# Antibody variants against a DUF4178 domain-containing protein

The target is a DUF4178 domain-containing protein from Streptomycetaceae: MAGLMDLRPGATLPGGATVLGAVQVRSATQRWAEYLLTGGTGGATLWLAVESLPDGTERSSYWHRSTARAAGFDPDLPTLDGQLLVVVERGDGEYRAVGEFGGLPGLRAGTGRLHYVDYTGPGLRASLEHFRPTDHDGLDGFDSPGLLGVEARPPA

The starting Fv, numbered sequentially along each chain: VH: QVQLVQSGAEVKKPGSSVKVSCKASGGTFSSLFFSWVRQAPGQGLEYLGWIYPPNDFAKYNEKFKGRVTITADKSTSTAYMELSSLRSEDTAVYYCARSSPLDPGPPNGLDYWGQGTMVTVSS VL: DVVMTQSPLSLPVTLGQPASISCRSSQSSFYSDSKKYLYWFQQRPGQSPRRLIYKASIRDSGVPDRFSGSGSGTDFTLKISRVEAEDVGVYYCMQSYFTPATFGQGTKLEIK

Co-folded model of the target and the binder:
């Protein structure tokens, strides 16, 4: 069985979700993949994130990501559902994306840059991501609210 | 008002382990980050890692991968740092420091520091 | 890891005169304002470090107003407008934007 780091659009996961778009990311210290899946609801998209660990194993997690949630979120006073979040990690990366992303802000097939902030709180993990495509001709870079993900249970 | 009191100095042999404690008082332990920073004699500051006690999440500087463990005991308001497989270059003063989640640079704001714990590694 | 480079490493100053310490980071984010995550610490002889400045320019409570911080991007500066005897010690900048947090090498301030 092929590993989860190399899924392409059209691939089907256990539980029946299909990959719509695939994003491969590299930072100075890490590699990971993010897959937009079918099955999002309530204005949020469903995603699978897969990271390659130094020992050669893979770790995966599911996320509900929302632009509307990001628009209401203050990254300098990060509160979600009445809970103060704390930053675990920030980073910049370069990405390559294939497939369809349904008009999500800053994200389309091709290459670009990614900025992320990972958060934790009691019983809660969140991540804010901003995408800037290479062919973006914006004068100030990241002008969208981004995508704010909250970790979800795996689909049944 | 806020105080971080660390355990006493230690002399250790190479290959052994040390566990340093940091007891917080005068504040709310369960809502703060606790970080560990070391300073070899005559040298600068080196970040080791941190813990967020509300969810027991710890993050480590990869330089110390596999040798450092940071834990917390909420019932005693105490953070711990354990360093294993000690080497002579681990001789240093080990500091705990805290950060508020509201600090603009969490988890690494380091607004209050303990008094330091000297760990000497020698044969 | 982000390398923070301080200059000078040794800073002899005459009492009452100004002092300036430079801190340069090896990278900054193309997205975020790096000054929010830049700190200055003072370590007096024989003591634990003490935070002086956060967000590159905001003094902590109890820090004299002769200390000021400035800068953005990759270049930051700590200034002491009129050095006093109690200012002797080692000064460190720190960035906490990229993981792990990293310190500069330190600048030893001495009275000449």
């Amino acid at each position: 069985m092929a590993g989860l780091m190399d899924l392409r659009p059209g691939a089907t996961l256990p539980g029946g979700a299909t990959v719509l778009g695939a994003v491969q990311v590299r930072s100075a210290t890490q590699r990971w993949a993010e897959y937009l899946l079918t099955g999002g609801t309530g204005g949020a998209t469903l995603w699978l994130a897969v990271e390659s660990l130094p020992d050669g194993t893979e770790r995966s997690s599911y996320w509900h990501r929302s632009t509307a949630r990001a628009a209401g979120f203050d990254p300098d006073l990060p509160t979600l559902d009445g809970q103060l979040l704390v930053v675990v990690e920030r980073g910049d990366g370069e990405y390559r994306a294939v497939g369809e992303f349904g008009g999500l802000p800053g994200l389309r097939a091709g290459t670009g840059r990614l900025h992320y902030v990972d958060y934790t709180g009691p019983g809660l993990r969140a991540s804010l991501e901003h995408f800037r495509p290479t062919d973006h001709d914006g004068l100030d870079g990241f002008d969208s609210p981004g995508l704010l993900g909250v970790e979800a249970r795996p689909p049944a | 008002q806020v105080q971080l009191v660390q355990s006493g100095a230690e002399v250790k042999k190479p290959g052994s382990s040390v566990k340093v404690s940091c007891k917080a008082s005068g504040g709310t332990f369960s809502s703060l980050f606790f970080s560990w920073v070391r300073q070899a004699p005559g040298q600068g500051l080196e970040y080791l890692g941190w813990i967020y006690p509300p969810n027991d999440f710890a993050k480590y500087n990869e330089k110390f991968k596999g040798r450092v463990t940071i834990t917390a005991d909420k019932s005693t308001s105490t953070a711990y740092m354990e360093l294993s497989s000690l080497r002579s270059e681990d001789t240093a003063v080990y500091y705990c420091a805290r950060s508020s989640p509201l600090d603009p640079g969490p988890p690494n704001g380091l607004d209050y520091w303990g008094q330091g714990t000297m760990v000497t590694v020698s044969s | 890891d982000v390398v923070m480079t301080q200059s000078p490493l040794s800073l002899p100053v005459t009492l009452g005169q100004p002092a300036s310490i430079s801190c340069r980071s090896s990278q900054s984010s193309f997205y975020s304002d790096s000054k929010k995550y830049l700190y200055w610490f003072q370590q007096r002889p024989g003591q634990s470090p003490r935070r002086l400045i956060y967000k590159a320019s905001i003094r902590d409570s109890g820090v004299p107003d002769r200390f000021s911080g400035s800068g953005s991007g990759t270049d930051f500066t700590l200034k002491i407008s009129r050095v006093e005897a109690e200012d002797v010690g080692v000064y460190y900048c720190m960035q906490s934007y990229f993981t792990p947090a990293t310190f500069g090498q330190g600048t030893k301030l001495e009275i000449k």

All structures and binding outcomes here are computed predictions, and none has been measured.

## Trial 1: VH P107V and VL Y31T

Consider VH P107V with VL Y31T. Does the pair raise, lower, or preserve predicted binding? It lowers it, so the starting design remains the baseline.

In the baseline, VL Tyr31 packs against target His115, His130 and Phe142 and hydrogen-bonds to His130, while VH Pro107 grazes target Val87. Losing the aromatic ring may matter, but the variant cannot be placed reliably enough to tell.

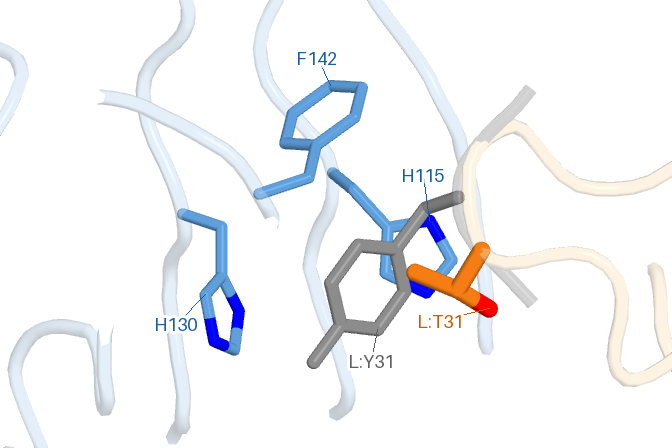
VL Y31T, with the old side chain gray, the new one orange, and target His115, His130 and Phe142 blue. Dashes in these pictures mark polar contacts in a single prediction; the discussion ignores those that don't recur across predictions.

## Trial 2: VH P101D and VL F98Y

Would I regret ordering VH P101D with VL F98Y? No, predicted binding improves greatly, and both swaps enter the baseline.

VL Phe98 only brushes target Arg90 and Asp92. Tyrosine rests against target Arg90 and Gly91 and hydrogen-bonds to Asp92, a natural partner for its hydroxyl. VH Asp101 gives up proline's contact with target Leu84. Tyrosine is the likelier contributor, though neither swap is tested alone.

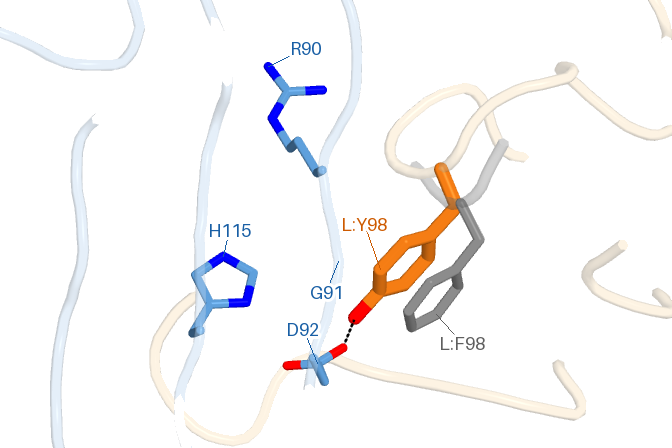
VL F98Y with target Arg90, Gly91 and Asp92.

## Trial 3: VH F33V and VL S96D

Do VH F33V and VL S96D push affinity up or down? Up, by prediction, and both carry forward.

VH Val33 keeps phenylalanine's contact with target Val86 using less bulk. VL Asp96 makes a backbone hydrogen bond to target Arg90, which serine hardly reaches, and its negative charge may suit that arginine. VH Trp50 also gains packing on target Val88, so the benefit could be shared.

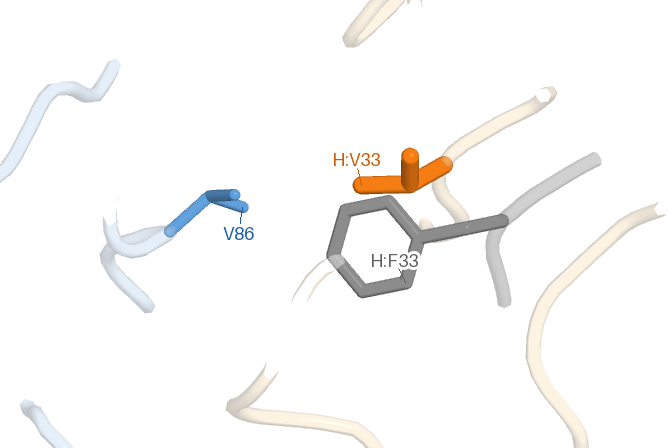
VH F33V with target Val86.

## Trial 4: VH N55D and VL Y98G

What do VH N55D and VL Y98G do to the strength of the complex? They weaken it greatly in the model, and neither is kept.

VH Asp55 retains a hydrogen bond to target Thr120 and trades the one to Gly121's backbone for a salt bridge with Arg125. VL Gly98, lacking a side chain, loses tyrosine's packing and its bond to target Asp92. The new salt bridge apparently cannot compensate.

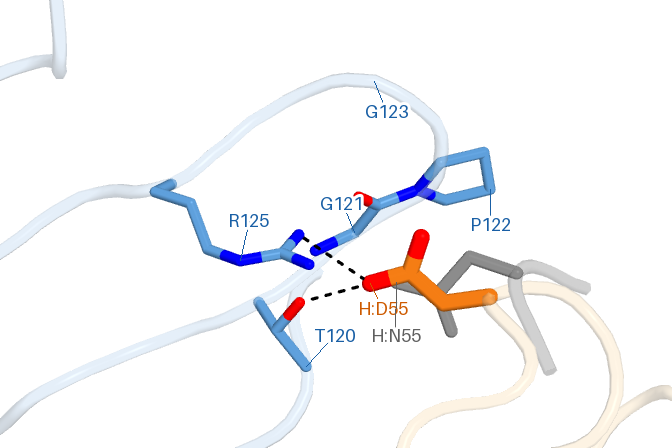
VH N55D with target Thr120, Gly121 and Arg125.

## Trial 5: VH P54A/N55Q

With VH P54A/N55Q, is binding tightened or loosened? Much loosened, the prediction says, so the baseline stands.

VH Ala54 loses only proline's faint touch on target Pro122, and VH Gln55 preserves asparagine's hydrogen bonds to target Thr120 and Gly121. Farther off, VL Tyr97 and Tyr98 each lose a contact with target Arg90. The local changes do not explain so large a drop.

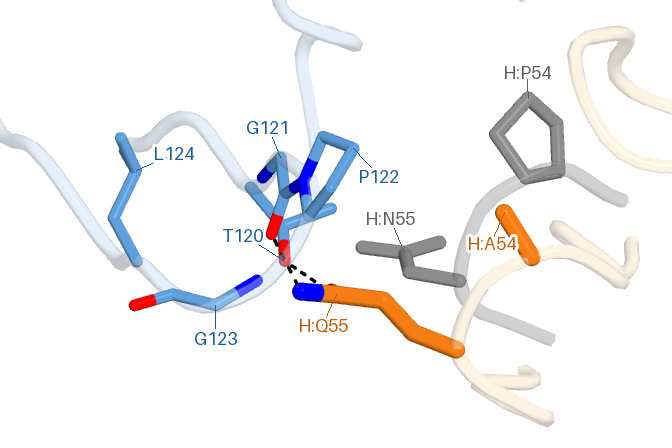
VH P54A/N55Q with target Thr120, Gly121 and Pro122.

## Trial 6: VH V33I and VL Y98R

Consider VH V33I with VL Y98R. Is binding raised, lowered, or preserved? It is predicted to be lowered, and both swaps are dropped.

VH Ile33 meets target Val86 as valine does. VL Arg98 forms a salt bridge with target Asp92 but loses the ring's packing on Arg90 and Asp92. Matching one charge may be a poor trade when another arginine lies so close.

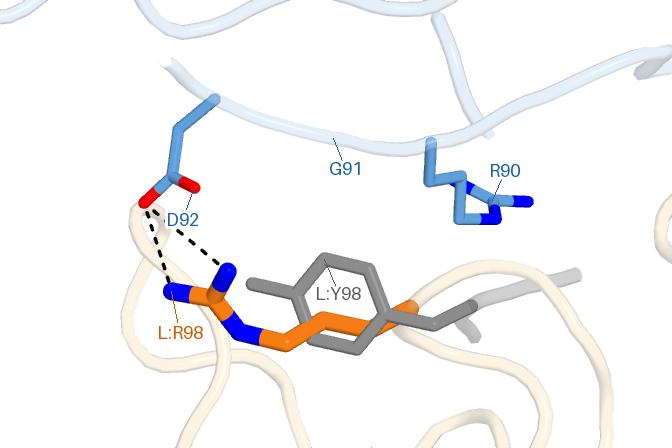
VL Y98R with target Arg90, Gly91 and Asp92.

## Trial 7: VH K59D/G105K

Is VH K59D/G105K something I'd regret ordering? Not really; computed binding is about the same, and the baseline stays.

VH Asp59 forfeits lysine's salt bridge with target Glu89 and most of its contact with Val88. VH Lys105, like glycine, only skims the target, forming no salt bridge with its Asp76. The Glu89 pairing seems dispensable, unless the other swap offsets its loss.

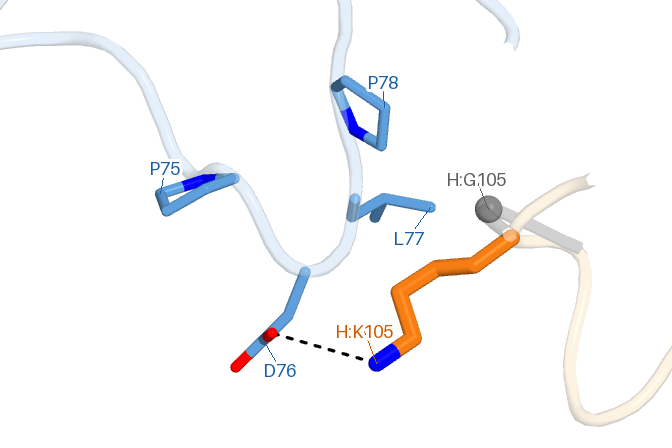
VH G105K with target Asp76, Leu77 and Pro78.

## Trial 8: VL Y31S/K36Q

Does VL Y31S/K36Q push affinity up or down? Neither direction, in the prediction, and the pair is not adopted.

VL Ser31 loses tyrosine's hold on target His115 and His130, while VL Gln36 replaces a salt bridge to target Asp76 with a hydrogen bond. VL Phe30 picks up target His130, which may cushion the loss of the neighboring ring.

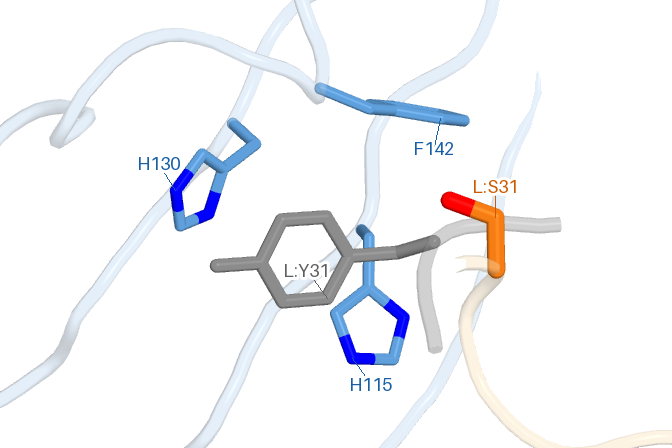
VL Y31S with target His115, His130 and Phe142.

## Trial 9: VL F30L/Y98V

What does VL F30L/Y98V do to the modelled strength of the complex? Nothing notable, so the baseline holds.

VL Leu30 keeps phenylalanine's packing on target Asp92 and Arg113, exchanging His115 for Phe142. VL Val98 loses tyrosine's packing and hydrogen bond, but VL Asp96 gains a salt bridge with target Arg90, perhaps making up the difference.

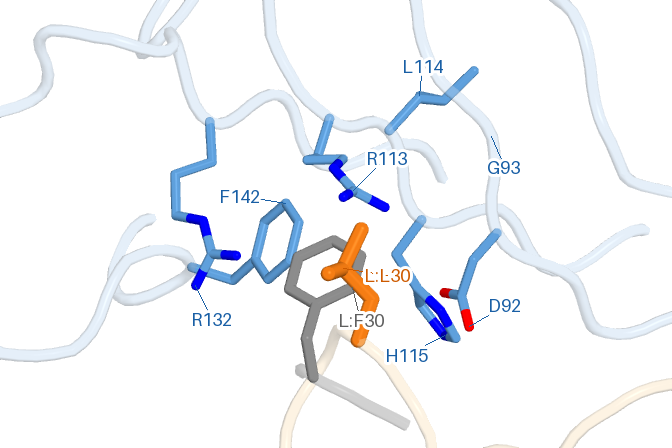
VL F30L with target Asp92, Arg113, His115 and Phe142.

## Trial 10: VH P54W and VL Y31N

With VH P54W and VL Y31N, is binding tightened or loosened? Sharply loosened, by the look of the model, and neither is retained.

VH Trp54 makes fuller contact with target Pro122 than proline does. VL Asn31 loses target His115 and His130, and this time VL Phe30 does not take over His130. That uncovered patch, tryptophan's bulk, or both could be responsible.

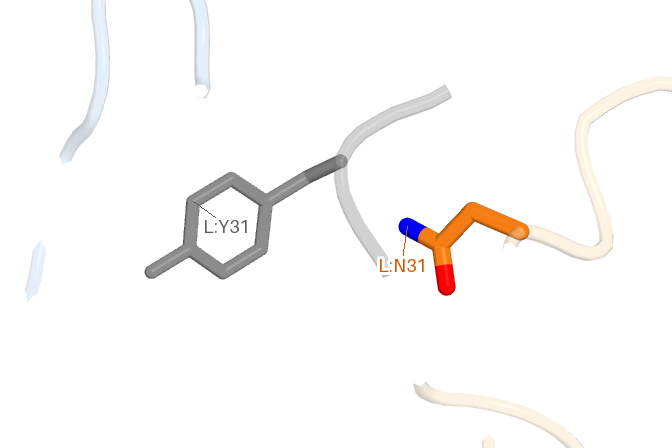
VL Y31N, with the old binder overlaid on the new pose and no target residue near enough to draw.

## Trial 11: VH N55Q and VL F30S

Consider VH N55Q with VL F30S. Do they raise, lower, or preserve binding? They are predicted to roughly preserve it, leaving the baseline in place.

VH Gln55 again keeps the bonds to target Thr120 and Gly121, suggesting that either amide can serve. VL Ser30 touches target Phe142 in place of Asp92, Arg113 and His115, so a ring there appears optional.

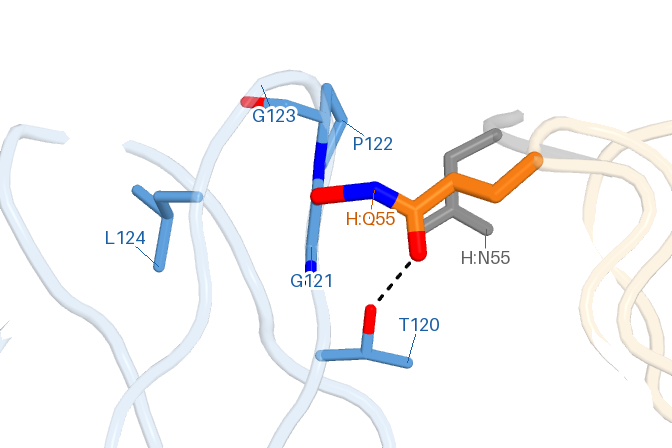
VH N55Q with target Thr120 and Gly121.

## Trial 12: VH F57H/G105Y

Would I regret ordering VH F57H/G105Y? Not really; expected binding hardly changes, and the baseline is kept.

VH His57 preserves phenylalanine's packing on target Val88 and Thr120 and adds a hydrogen bond to the latter. VH Tyr105 lies against target Leu77 and Leu84, beyond glycine's reach. Losses elsewhere, including VH Asn55's packing on target Gly121, may cancel these gains.

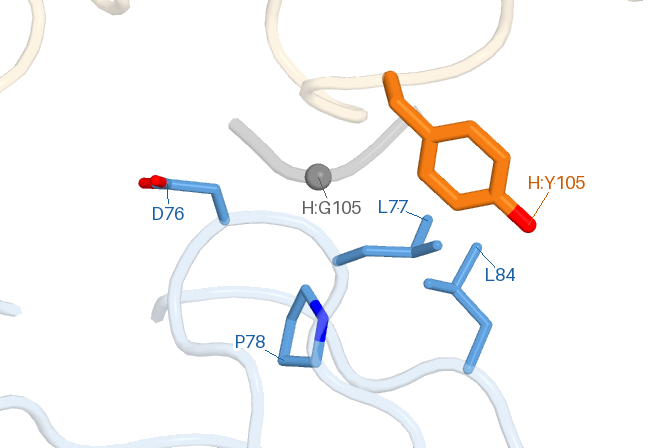
VH G105Y with target Leu77 and Leu84.

## Trial 13: VH P54F and VL T99D

Which way do VH P54F and VL T99D push affinity? Down, as computed, so both are set aside.

VH Phe54 settles against target Pro122, but VL Asp99 loses threonine's hydrogen bond to the backbone of target Val88. A carboxylate cannot donate such a bond and may be repelled by target Glu89, although the bulky phenylalanine could also contribute.

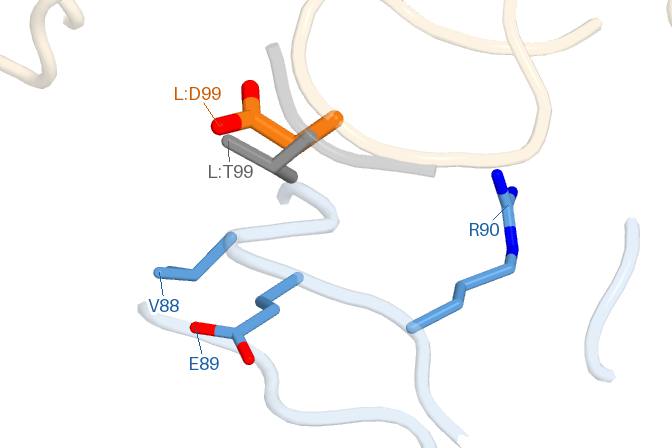
VL T99D with target Val88, Glu89 and Arg90.

## Trial 14: VH Y52P and VL Y98Q

What do VH Y52P and VL Y98Q do to the strength of the complex? They are predicted to weaken it, and the baseline remains.

VH Pro52 scarcely reaches target Val86, against which tyrosine packs, and VH Trp50 loses that contact too. VL Gln98 reproduces neither the packing on target Arg90 nor the bond to Asp92. Removing both rings plausibly loosens two parts of the interface.

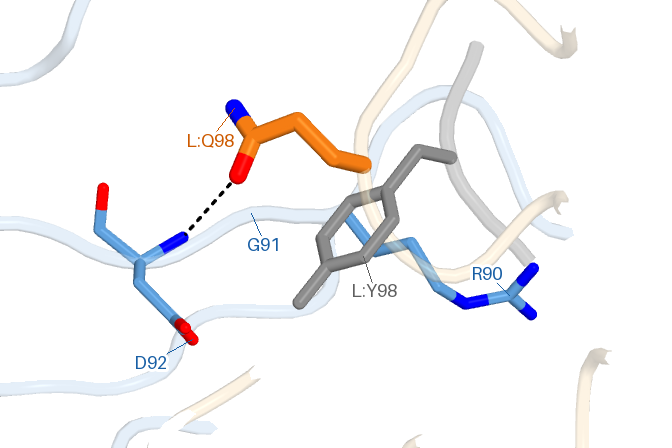
VL Y98Q with target Arg90, Gly91 and Asp92.

## Trial 15: VH P54M/D101P

With VH P54M/D101P, is binding tightened or loosened? Tightened, according to the prediction, and this becomes the baseline.

VH Met54 turns a glancing contact with target Pro122 into packing. VH Pro101 sits against target Leu84 and Val86, where aspartate has no lasting contact, and VH Leu102 also gains target Leu84. Both swaps match nonpolar side chains to nonpolar surface, so either could help.

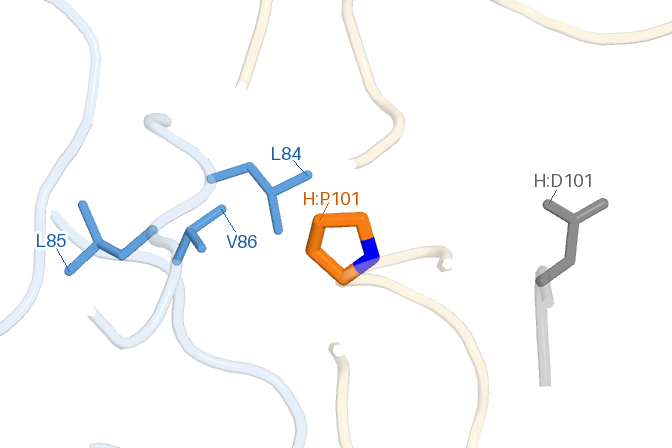
VH D101P with target Leu84, Leu85 and Val86, the old binder overlaid on the new pose.

## Trial 16: VH T28I/M54A

Consider VH T28I/M54A. Does it raise, lower, or preserve predicted binding? It more or less preserves it, and the baseline is unchanged.

Neither threonine nor isoleucine at VH 28 engages the target steadily. VH Ala54 still packs against target Pro122, suggesting that methionine's length is unnecessary. Both swaps of trial 5 are thus tolerated in other settings, leaving that drop unexplained.

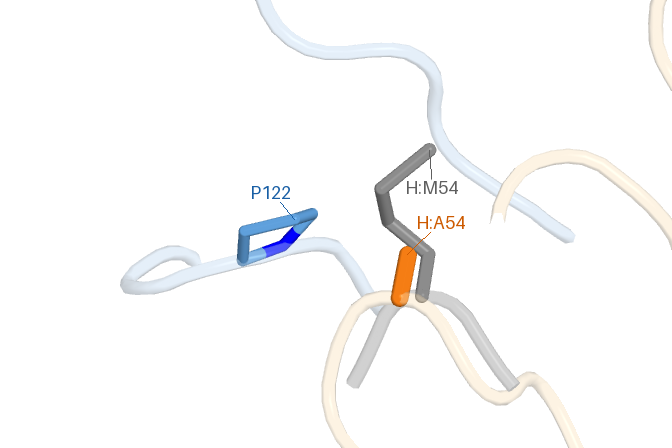
VH M54A with target Pro122.

## Trial 17: VH P101Y and VL Y37Q

Is VH P101Y with VL Y37Q an order I'd regret? Probably; predicted binding gets worse, and neither swap is kept.

VH Tyr101 loses proline's contacts with target Leu84 and Val86, and VH Leu102 also lets go of target Leu84. VL Gln37 maintains tyrosine's packing on target Arg90, but VL Tyr97 loses its hold there. An altered loop shape around VH 101 is one possible cause.

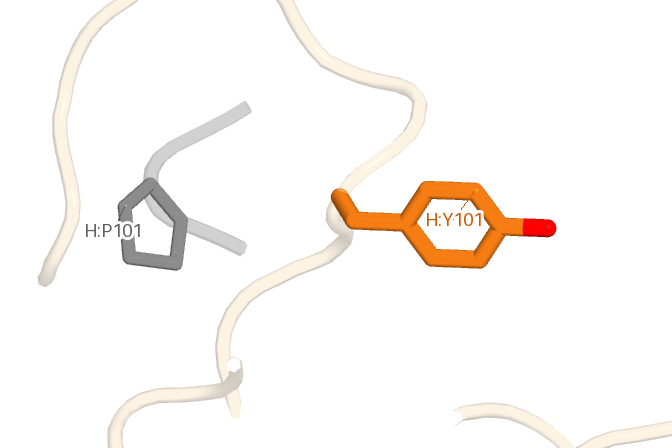
VH P101Y, with the old binder overlaid on the new pose and no target residue near enough to draw.

## What this target wants from a binder

The best design is that of trial 15, carrying VH F33V/P54M and VL S96D/F98Y. Its interface is confidently modelled, and it is predicted to bind far better than the start.

Its sequence is: VH: QVQLVQSGAEVKKPGSSVKVSCKASGGTFSSLVFSWVRQAPGQGLEYLGWIYPMNDFAKYNEKFKGRVTITADKSTSTAYMELSSLRSEDTAVYYCARSSPLDPGPPNGLDYWGQGTMVTVSS VL: DVVMTQSPLSLPVTLGQPASISCRSSQSSFYSDSKKYLYWFQQRPGQSPRRLIYKASIRDSGVPDRFSGSGSGTDFTLKISRVEAEDVGVYYCMQDYYTPATFGQGTKLEIK

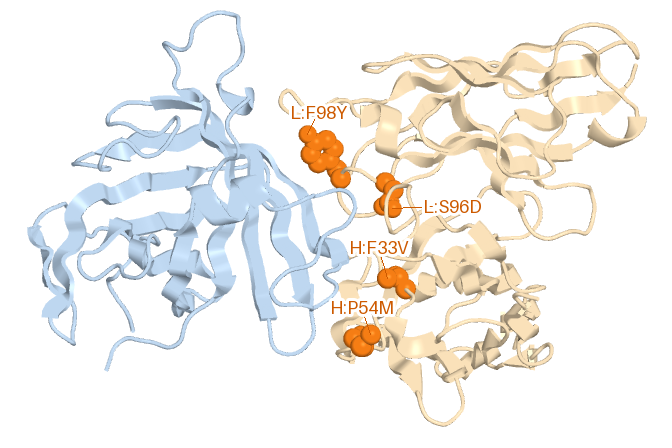
The final complex, with the target pale blue, the binder pale orange, and side chains that differ from the start as orange spheres.

The predictions favor nonpolar cover for target Leu84, Val86 and Val88, supplied by VH Val33, Trp50, Tyr52, Phe57, Pro101 and Leu102. Around target Thr120 to Pro122, they favor an amide at VH 55 and, with VH Pro101 present, methionine or alanine at VH 54.

Along target Val88 to Asp92, they favor aromatic packing combined with hydrogen bonds, from VL Asp96, Tyr97, Tyr98 and Thr99. VL 30, 31 and 36 and VH 57, 59 and 105 each tolerate at least one replacement.

The predictions discourage glycine, arginine or glutamine at VL 98, aspartate at VL 99, threonine or asparagine at VL 31, large aromatics at VH 54, proline at VH 52 and tyrosine at VH 101. Each of these comes paired with another swap, so its individual cost is an inference.